# Editing a nanobody against a Flavobacterium GLPGLI family protein

The target, a GLPGLI family protein from Flavobacterium, possibly one domain of it: MKKIFNILIVLMLFFYEKGYSQQLVQNINEIHRLKDYEGLFVNKPLKDLLKEIKPQIKTVIGFNDYPGFFNFRFTTLEQQRLRQGSVQDRVSLYVTIKEQFNWNWEERPKGKEVIWTNEDVVKYGNLTVVKIEVVTKK

The starting nanobody, numbered sequentially along its chain: QVQLVESGGGLVQAGDSLRLSCAASGRLFGIDYLGWFRQAPGKERERVASIELATRDTDYADSVKGRFTISRDNAKRTLYLQMNTLKPEDTAVYYCAAASLDRWSYWGQGTQVTVSS

Backbone model:
């Protein structure tokens, strides 16, 4: 029993290093796993956290708080606005960042103001994760 | 969680201007909208103006369009309502509010605005 368990752990670590492991979050209803395993992401790059998310991020908003944070969502702004004032089961992923960063609507690419792009991975992906929070409407 | 404190209410004459402020403290986690509501005596509370945090898009009640302007100072964490060309029918208690997803769940204490003829 212990030998089989240890072998499975070693195999999982081996395949993870080889890129064979599955992403931690396969479906939107599993977003809470990022919080459950927060220790895998804290003090590490934001991009490493985001790589664990298979569902497409459709909306991102940065907040210039102290400390700053990002809100990642899996619905479009249109979908969000259409449900304003209605009870809706939606998920927001909040990621608090160690470094001060700038996020300004006016500086966002036209037509992609809330879209997480490859340019955003370059600009923000190496920022250090401090805290993960998941907000759902029940 | 977010806490909201209004200021700037008072007694003014019709045609005057007044600027309301709302200081927001705490984290804005889960907040999608900030807004101003009002409640006149004997009436239901109504939304006056709102701003979407993600886009800065604004929306106004028909009764205040062109006269009132909602704005936000991110650095000071302050929401404003500029009220121009005030009318006696604008007399009400004005509330700052915050919406989480699709519900207005956080409220300030209110500030009285009285517009005399």
């Amino acid at each position: 029993m212990k030998k089989i368990f240890n072998i499975l752990i070693v195999l999982m670590l081996f395949f993870y290093e080889k890129g064979y492991s599955q992403q931690l979050v396969q479906n939107i209803n599993e977003i809470h796993r990022l919080k459950d395993y927060e220790g895998l992401f804290v003090n590490k790059p934001l991009k490493d956290l985001l790589k664990e998310i298979k569902p497409q991020i459709k909306t991102v908003i940065g907040f210039n708080d102290y400390p700053g944070f990002f809100n990642f969502r899996f619905t479009t702004l249109e979908q969000q606005r259409l449900r304003q004032g209605s009870v809706q089961d939606r998920v927001s992923l909040y990621v608090t960042i160690k470094e001060q960063f700038n996020w300004n609507w006016e500086e966002r690419p036209k037509g992609k103001e809330v879209i997480w792009t490859n340019e955003d991975v370059v600009k923000y992906g190496n920022l250090t994760v401090v805290k993960i929070e998941v907000v759902t409407k029940k | 969680q977010v806490q909201l404190v209004e200021s700037g209410g008072g007694l003014v004459q019709a045609g005057d201007s007044l600027r309301l402020s709302c200081a927001a403290s705490g984290r804005l986690f889960g907040i999608d909208y900030l807004g101003w509501f009002r409640q006149a005596p004997g009436k239901e509370r109504e939304r006056v103006a709102s701003i979407e945090l993600a886009t800065r898009d604004t929306d106004y009640a028909d009764s205040v369009k062109g006269r009132f302007t909602i704005s936000r100072d991110n650095a000071k964490r302050t929401l404003y309502l500029q009220m121009n060309t005030l009318k006696p029918e604008d007399t009400a208690v004005y509330y700052c509010a915050a919406a989480s997803l699709d519900r207005w769940s956080y409220w300030g204490q209110g500030t009285q605005v009285t517009v005399s003829s």

All structures and outcomes here are computed predictions, and none has been confirmed by experiment.

## Side chains of CDR1 and CDR2

What happens when the binder's CDR2 changes from T to L at position 55?

Result: The edit is predicted to destabilize the complex. T55 rests against target W105, whereas the leucine variant cannot be placed with confidence. A larger, purely nonpolar side chain may fit poorly here. The starting design remains the baseline, the best design so far, on which each new variant is built and judged.

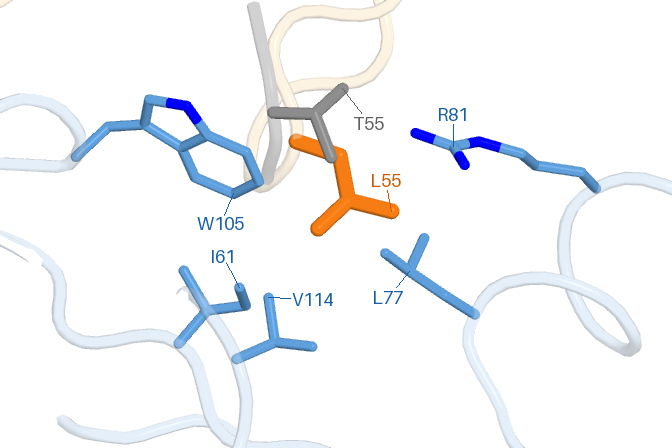
T to L at position 55, with the old side chain gray, the new one orange, and target residues including R81 and W105 blue. Throughout, dashed lines are the polar contacts of just the one model drawn; a bond that most other predictions lack is treated as absent in the text.

What about F to I at position 29, in CDR1?

Result: The calculation favors this variant, which becomes the baseline. I29 touches the same target residues as F29: F69, Y94 and E133. Binder R27 gains a salt bridge to target E133, while binder T55 loses contact with target W105. The smaller, branched side chain may settle better against this largely aromatic patch.

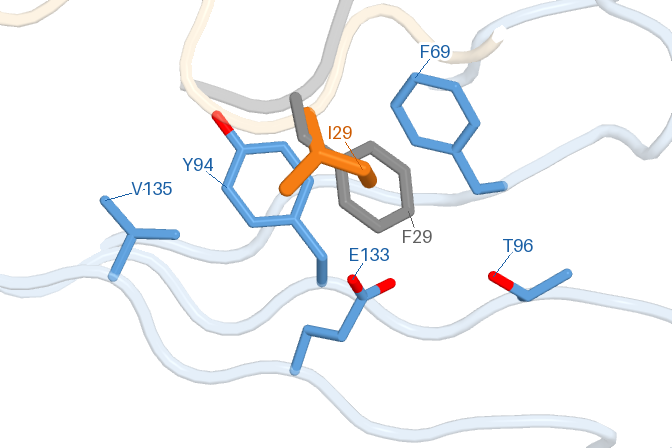
F to I at position 29, beside target F69, Y94 and E133.

How does I to K at position 29 fare?

Result: It is predicted to be highly damaging. No reliable pose emerges, plausibly because lysine brings a charge against target F69 and Y94, a cost that nearby E133 does not repay.

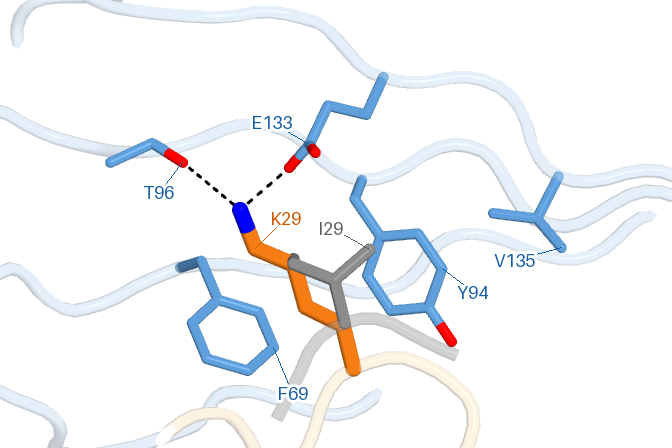
I to K at position 29, beside target F69, Y94 and E133.

What follows from D to W at position 32, also in CDR1?

Result: The edit is predicted to be deleterious. It removes the salt bridge from D32 to target R73 and leaves the binder's placement uncertain. Lost charge, added bulk or both could be responsible.

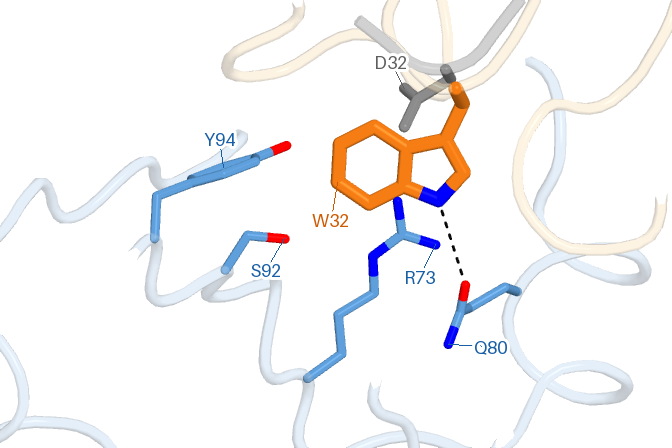
D to W at position 32, near target R73, Q80 and Y94.

What if CDR2 takes both A to K at position 54 and D to S at position 57?

Result: The pair is strongly disfavored by the calculation. In the baseline, A54 lies against target I61 and D57 pairs with target R81; the variant has no dependable pose. A more positive loop probably suits this arginine-bearing surface poorly, but neither edit can be blamed alone.

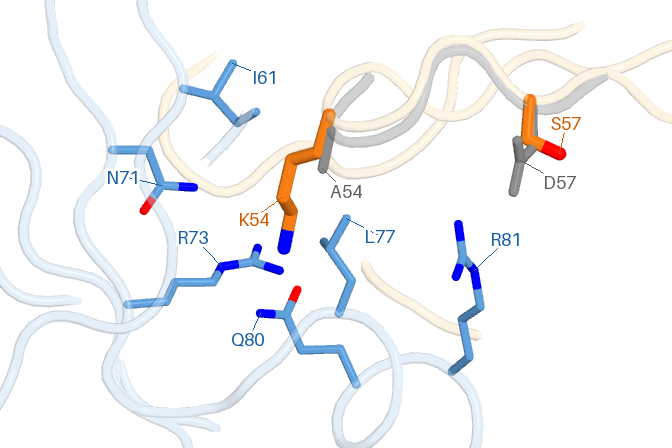
A to K at position 54 and D to S at position 57, overlaid on the baseline pose near target I61, R73 and R81.

What does G to L at position 30 do in CDR1?

Result: It is predicted to destabilize the complex severely. The backbone of G30 hydrogen-bonds to target Y94, and with leucine the arrangement becomes uncertain. Such a close approach may leave no room for a large side chain.

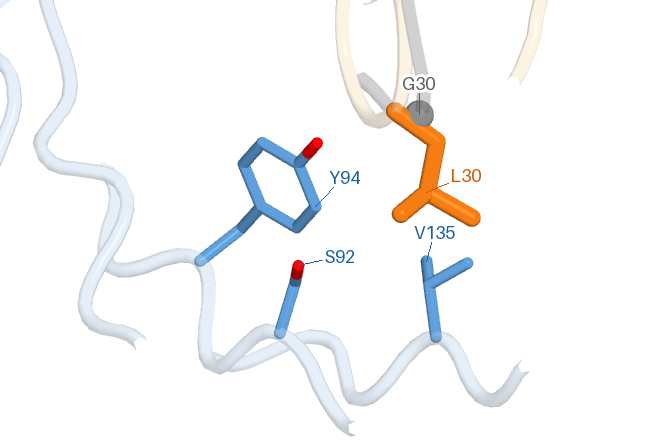
G to L at position 30, overlaid on the baseline pose near target S92, Y94 and V135.

## Around target D65 and R81

How does L to S at position 28, in CDR1, fare?

Result: The edit is predicted to be beneficial and joins the baseline. L28 leaned on target F63, whereas S28 hydrogen-bonds to target D65 through both backbone and side chain. Binder framework residue N74 also gains a hydrogen bond to the backbone of target W103. A small hydroxyl-bearing residue seems well matched to the aspartate.

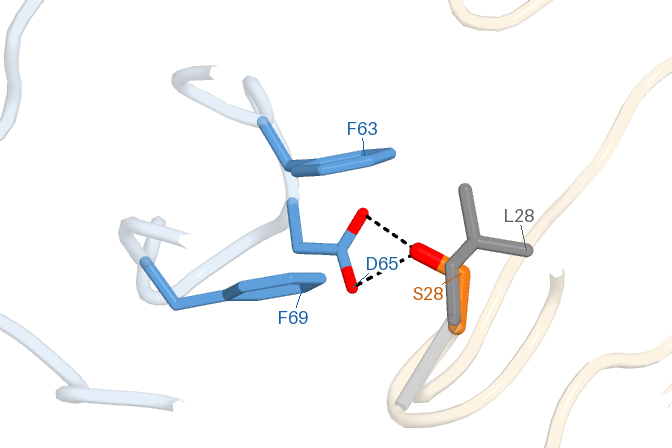
L to S at position 28, beside target F63, D65 and F69.

And S to T at position 28?

Result: The calculation strongly disfavors it. Threonine keeps serine's hydrogen bonds to target D65, so the contacts do not explain the drop.

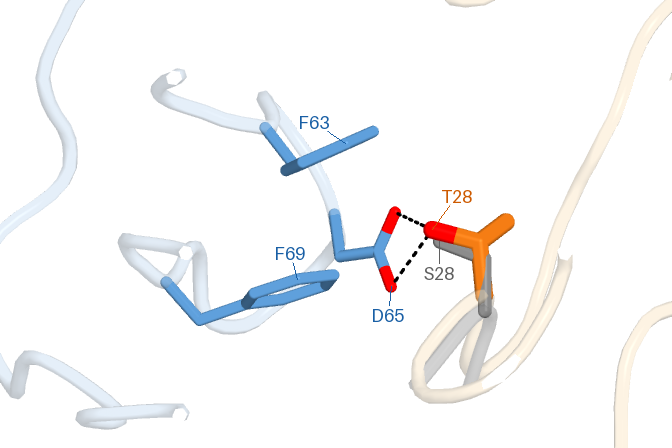
S to T at position 28, beside target F63, D65 and F69.

What comes of T to G at position 55?

Result: This variant is predicted to be severely deleterious. In the current baseline T55 sits against target R81, and the glycine version yields no trustworthy pose. Removing the side chain may sacrifice that contact and loosen the loop.

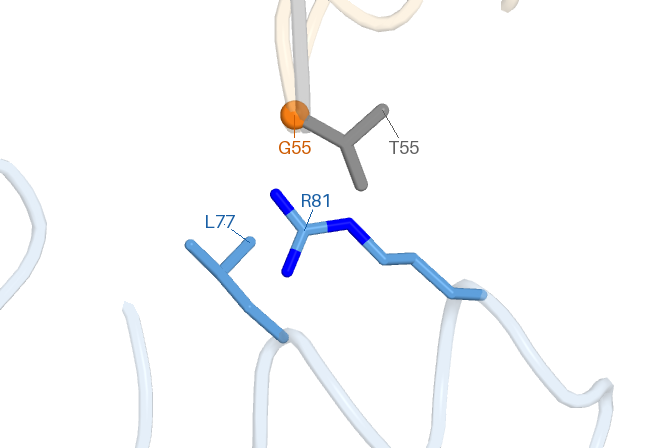
T to G at position 55, overlaid on the baseline pose near target L77 and R81.

What about S to Q at position 28?

Result: The edit is predicted to destabilize the complex greatly. Glutamine only grazes target D65, without serine's hydrogen bonds, perhaps because it is too long. Binder T55 and N74 also lose their respective contacts with target R81 and W103.

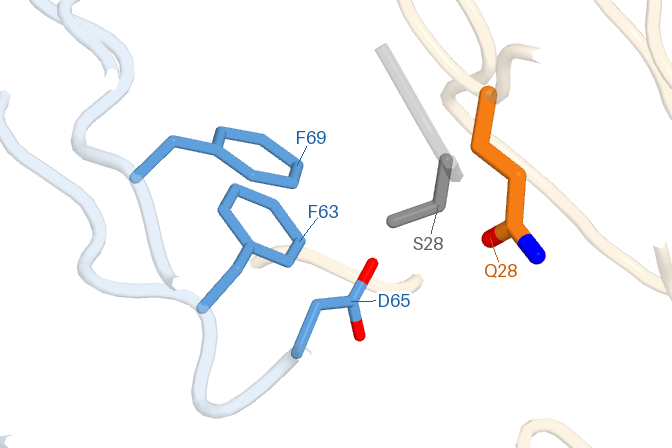
S to Q at position 28, beside target F63, D65 and F69.

## Around target K137, R73 and E106

What happens in CDR3 with S to D at position 100?

Result: The edit is predicted to be neutral and is not kept. S100 has no steady partner, while D100 forms a salt bridge with target K137. Elsewhere, binder E52 and T55 gain polar contacts with target R81, but binder L53 and N74 lose target F63 and W103, respectively. The gains and losses may cancel.

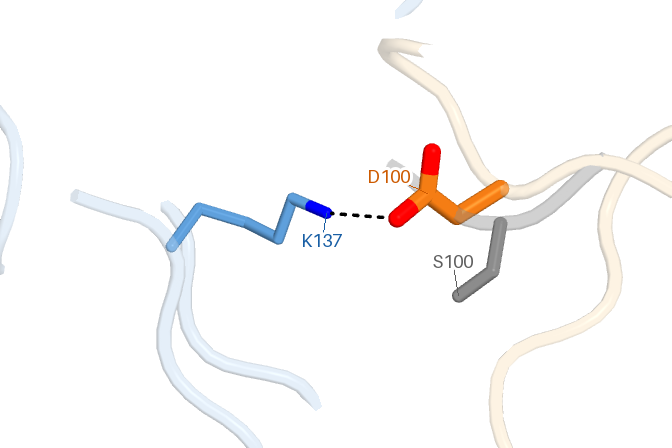
S to D at position 100, near target K137, with the baseline binder overlaid on the variant's pose.

How do D to Y at position 32 and R to F at position 56 fare together?

Result: They are predicted to be very damaging. In the baseline, D32 forms salt bridges with target R73 and K137, while R56 lies against target W105 and pairs with E106. Aromatic rings cannot replace those charges, which may be why no clear pose emerges, though the edits' effects cannot be separated.

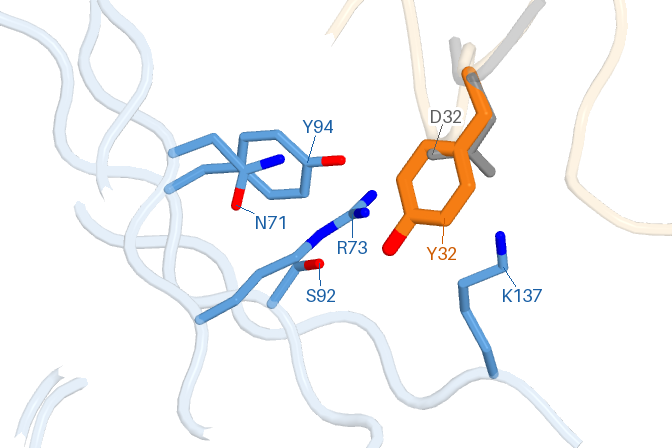
D to Y at position 32, overlaid on the baseline pose near target R73, Y94 and K137.

## CDR1 beside target F69

What does S to F at position 28 do?

Result: It is disfavored by the calculation. The ring merely brushes target D65, F69 and Y94, and binder N74 loses its bond to target W103. Such light contact apparently cannot replace serine's hydrogen bonds to D65.

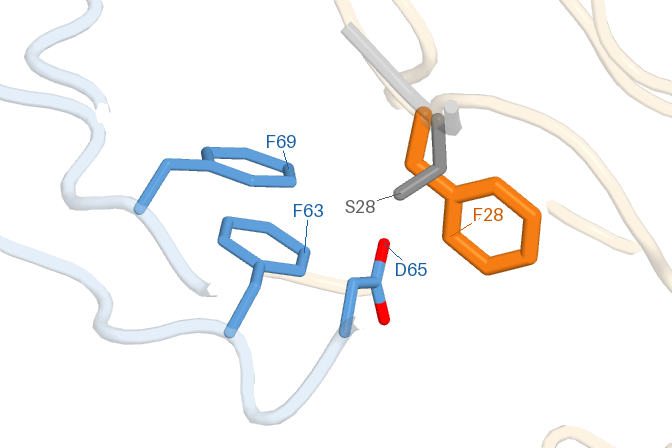
S to F at position 28, beside target F63, D65 and F69.

And I to L at position 29?

Result: This swap is predicted to destabilize the complex. Leucine keeps contact with target Y94 and E133 but loses F69. Binder S28 gains packing against target F63, and binder E52 and T55 gain polar contacts with target R81, yet these do not compensate. Isoleucine's branching may fit the patch better.

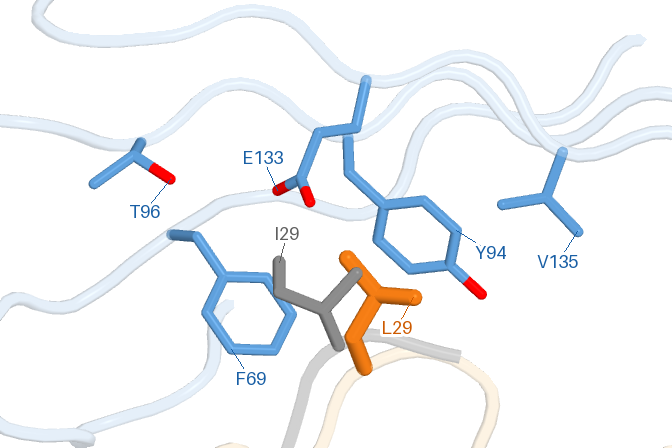
I to L at position 29, beside target F69, Y94 and E133.

## The target's helices and strands

What follows from R to E at position 56, in CDR2?

Result: The reversal is predicted to be highly deleterious. R56 contacts target W105 and forms a salt bridge with target E106, both in a helix. Glutamate would probably repel E106, and the variant cannot be reliably positioned.

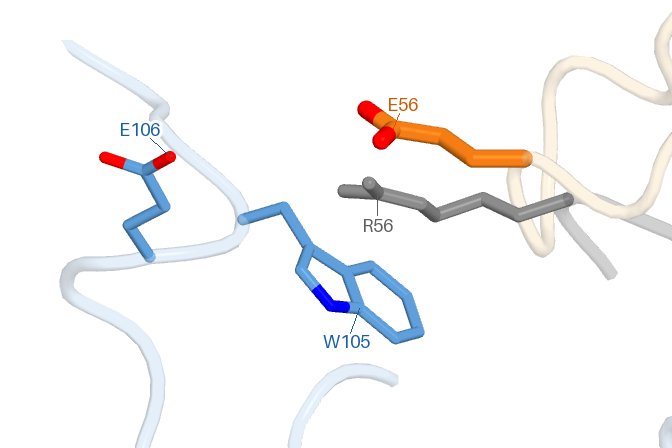
R to E at position 56, beside target W105 and E106.

What if CDR1 takes both I to D at position 29 and Y to F at position 33?

Result: The calculation heavily disfavors the pair. I29 nestles against target F69, Y94 and E133, whereas Y33 only skims target R83; the variant's pose is unresolved. A charge on the aromatic patch is the likelier cause, as with lysine, but this variant does not isolate it.

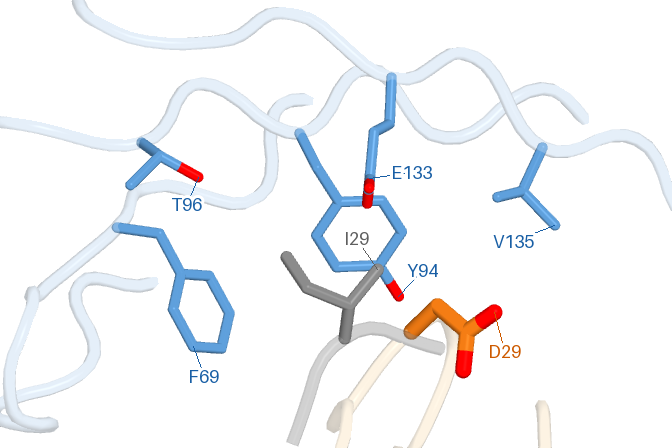
I to D at position 29, beside target F69, Y94 and E133.

What if CDR2 takes both L to I at position 53 and T to S at position 55?

Result: The pair is predicted to be advantageous and enters the baseline. I53 keeps leucine's contact with target F63, and S55 hydrogen-bonds to target R81, where threonine only rested. Binder E52 gains a salt bridge to that arginine, and binder S28 and A54 gain packing against target F63 and L77, respectively. Binder D32 loses its bridge to target K137. CDR2 may sit more snugly, though neither edit can take the credit alone.

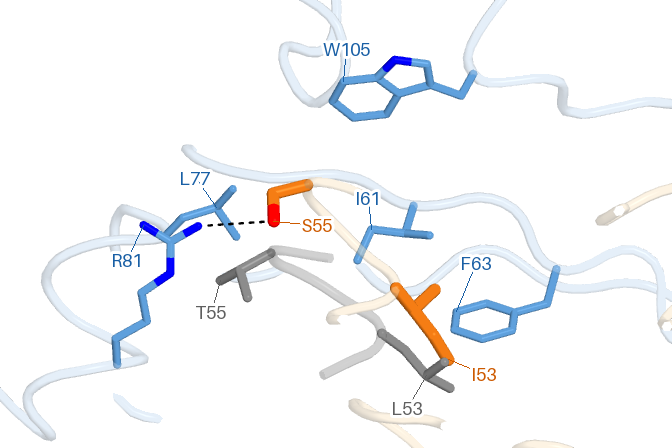
L to I at position 53 and T to S at position 55, near target F63, L77 and R81.

## The whole interface

The best design overall: QVQLVESGGGLVQAGDSLRLSCAASGRSIGIDYLGWFRQAPGKERERVASIEIASRDTDYADSVKGRFTISRDNAKRTLYLQMNTLKPEDTAVYYCAAASLDRWSYWGQGTQVTVSS

It carries S28, I29, I53 and S55. The calculation strongly favors it over the starting nanobody, and its interface is predicted with moderate confidence.

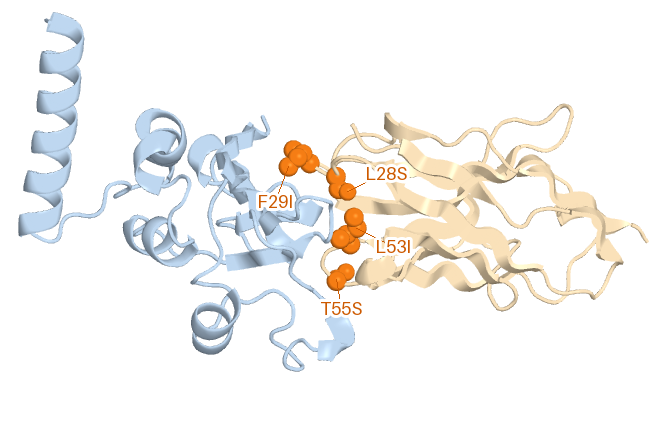
The final complex, with the target pale blue, the binder pale orange, and side chains that differ from the start as orange spheres.

In CDR1, the predictions favor serine at 28 to hydrogen-bond with target D65, isoleucine at 29 against target F69 and Y94, glycine at 30 beside target Y94, and aspartate at 32 facing target R73.

In CDR2, they favor nonpolar I53 and A54 against target F63, I61 and L77, and a small hydroxyl-bearing side chain at 55, which joins acidic E52 and D57 around target R81. Arginine at 56 suits target W105 and E106. Binder R77 also pairs with target D65, and binder D102 with target R83 and K137, though no variant tests these positions.

The predictions argue against a charge at 29, bulky replacements at 28, 30, 32 or 55, glycine at 55, and a reversed charge at 56. Even close substitutes, threonine at 28 and leucine at 29, are disfavored, and an added salt bridge at 100 brings no predicted gain.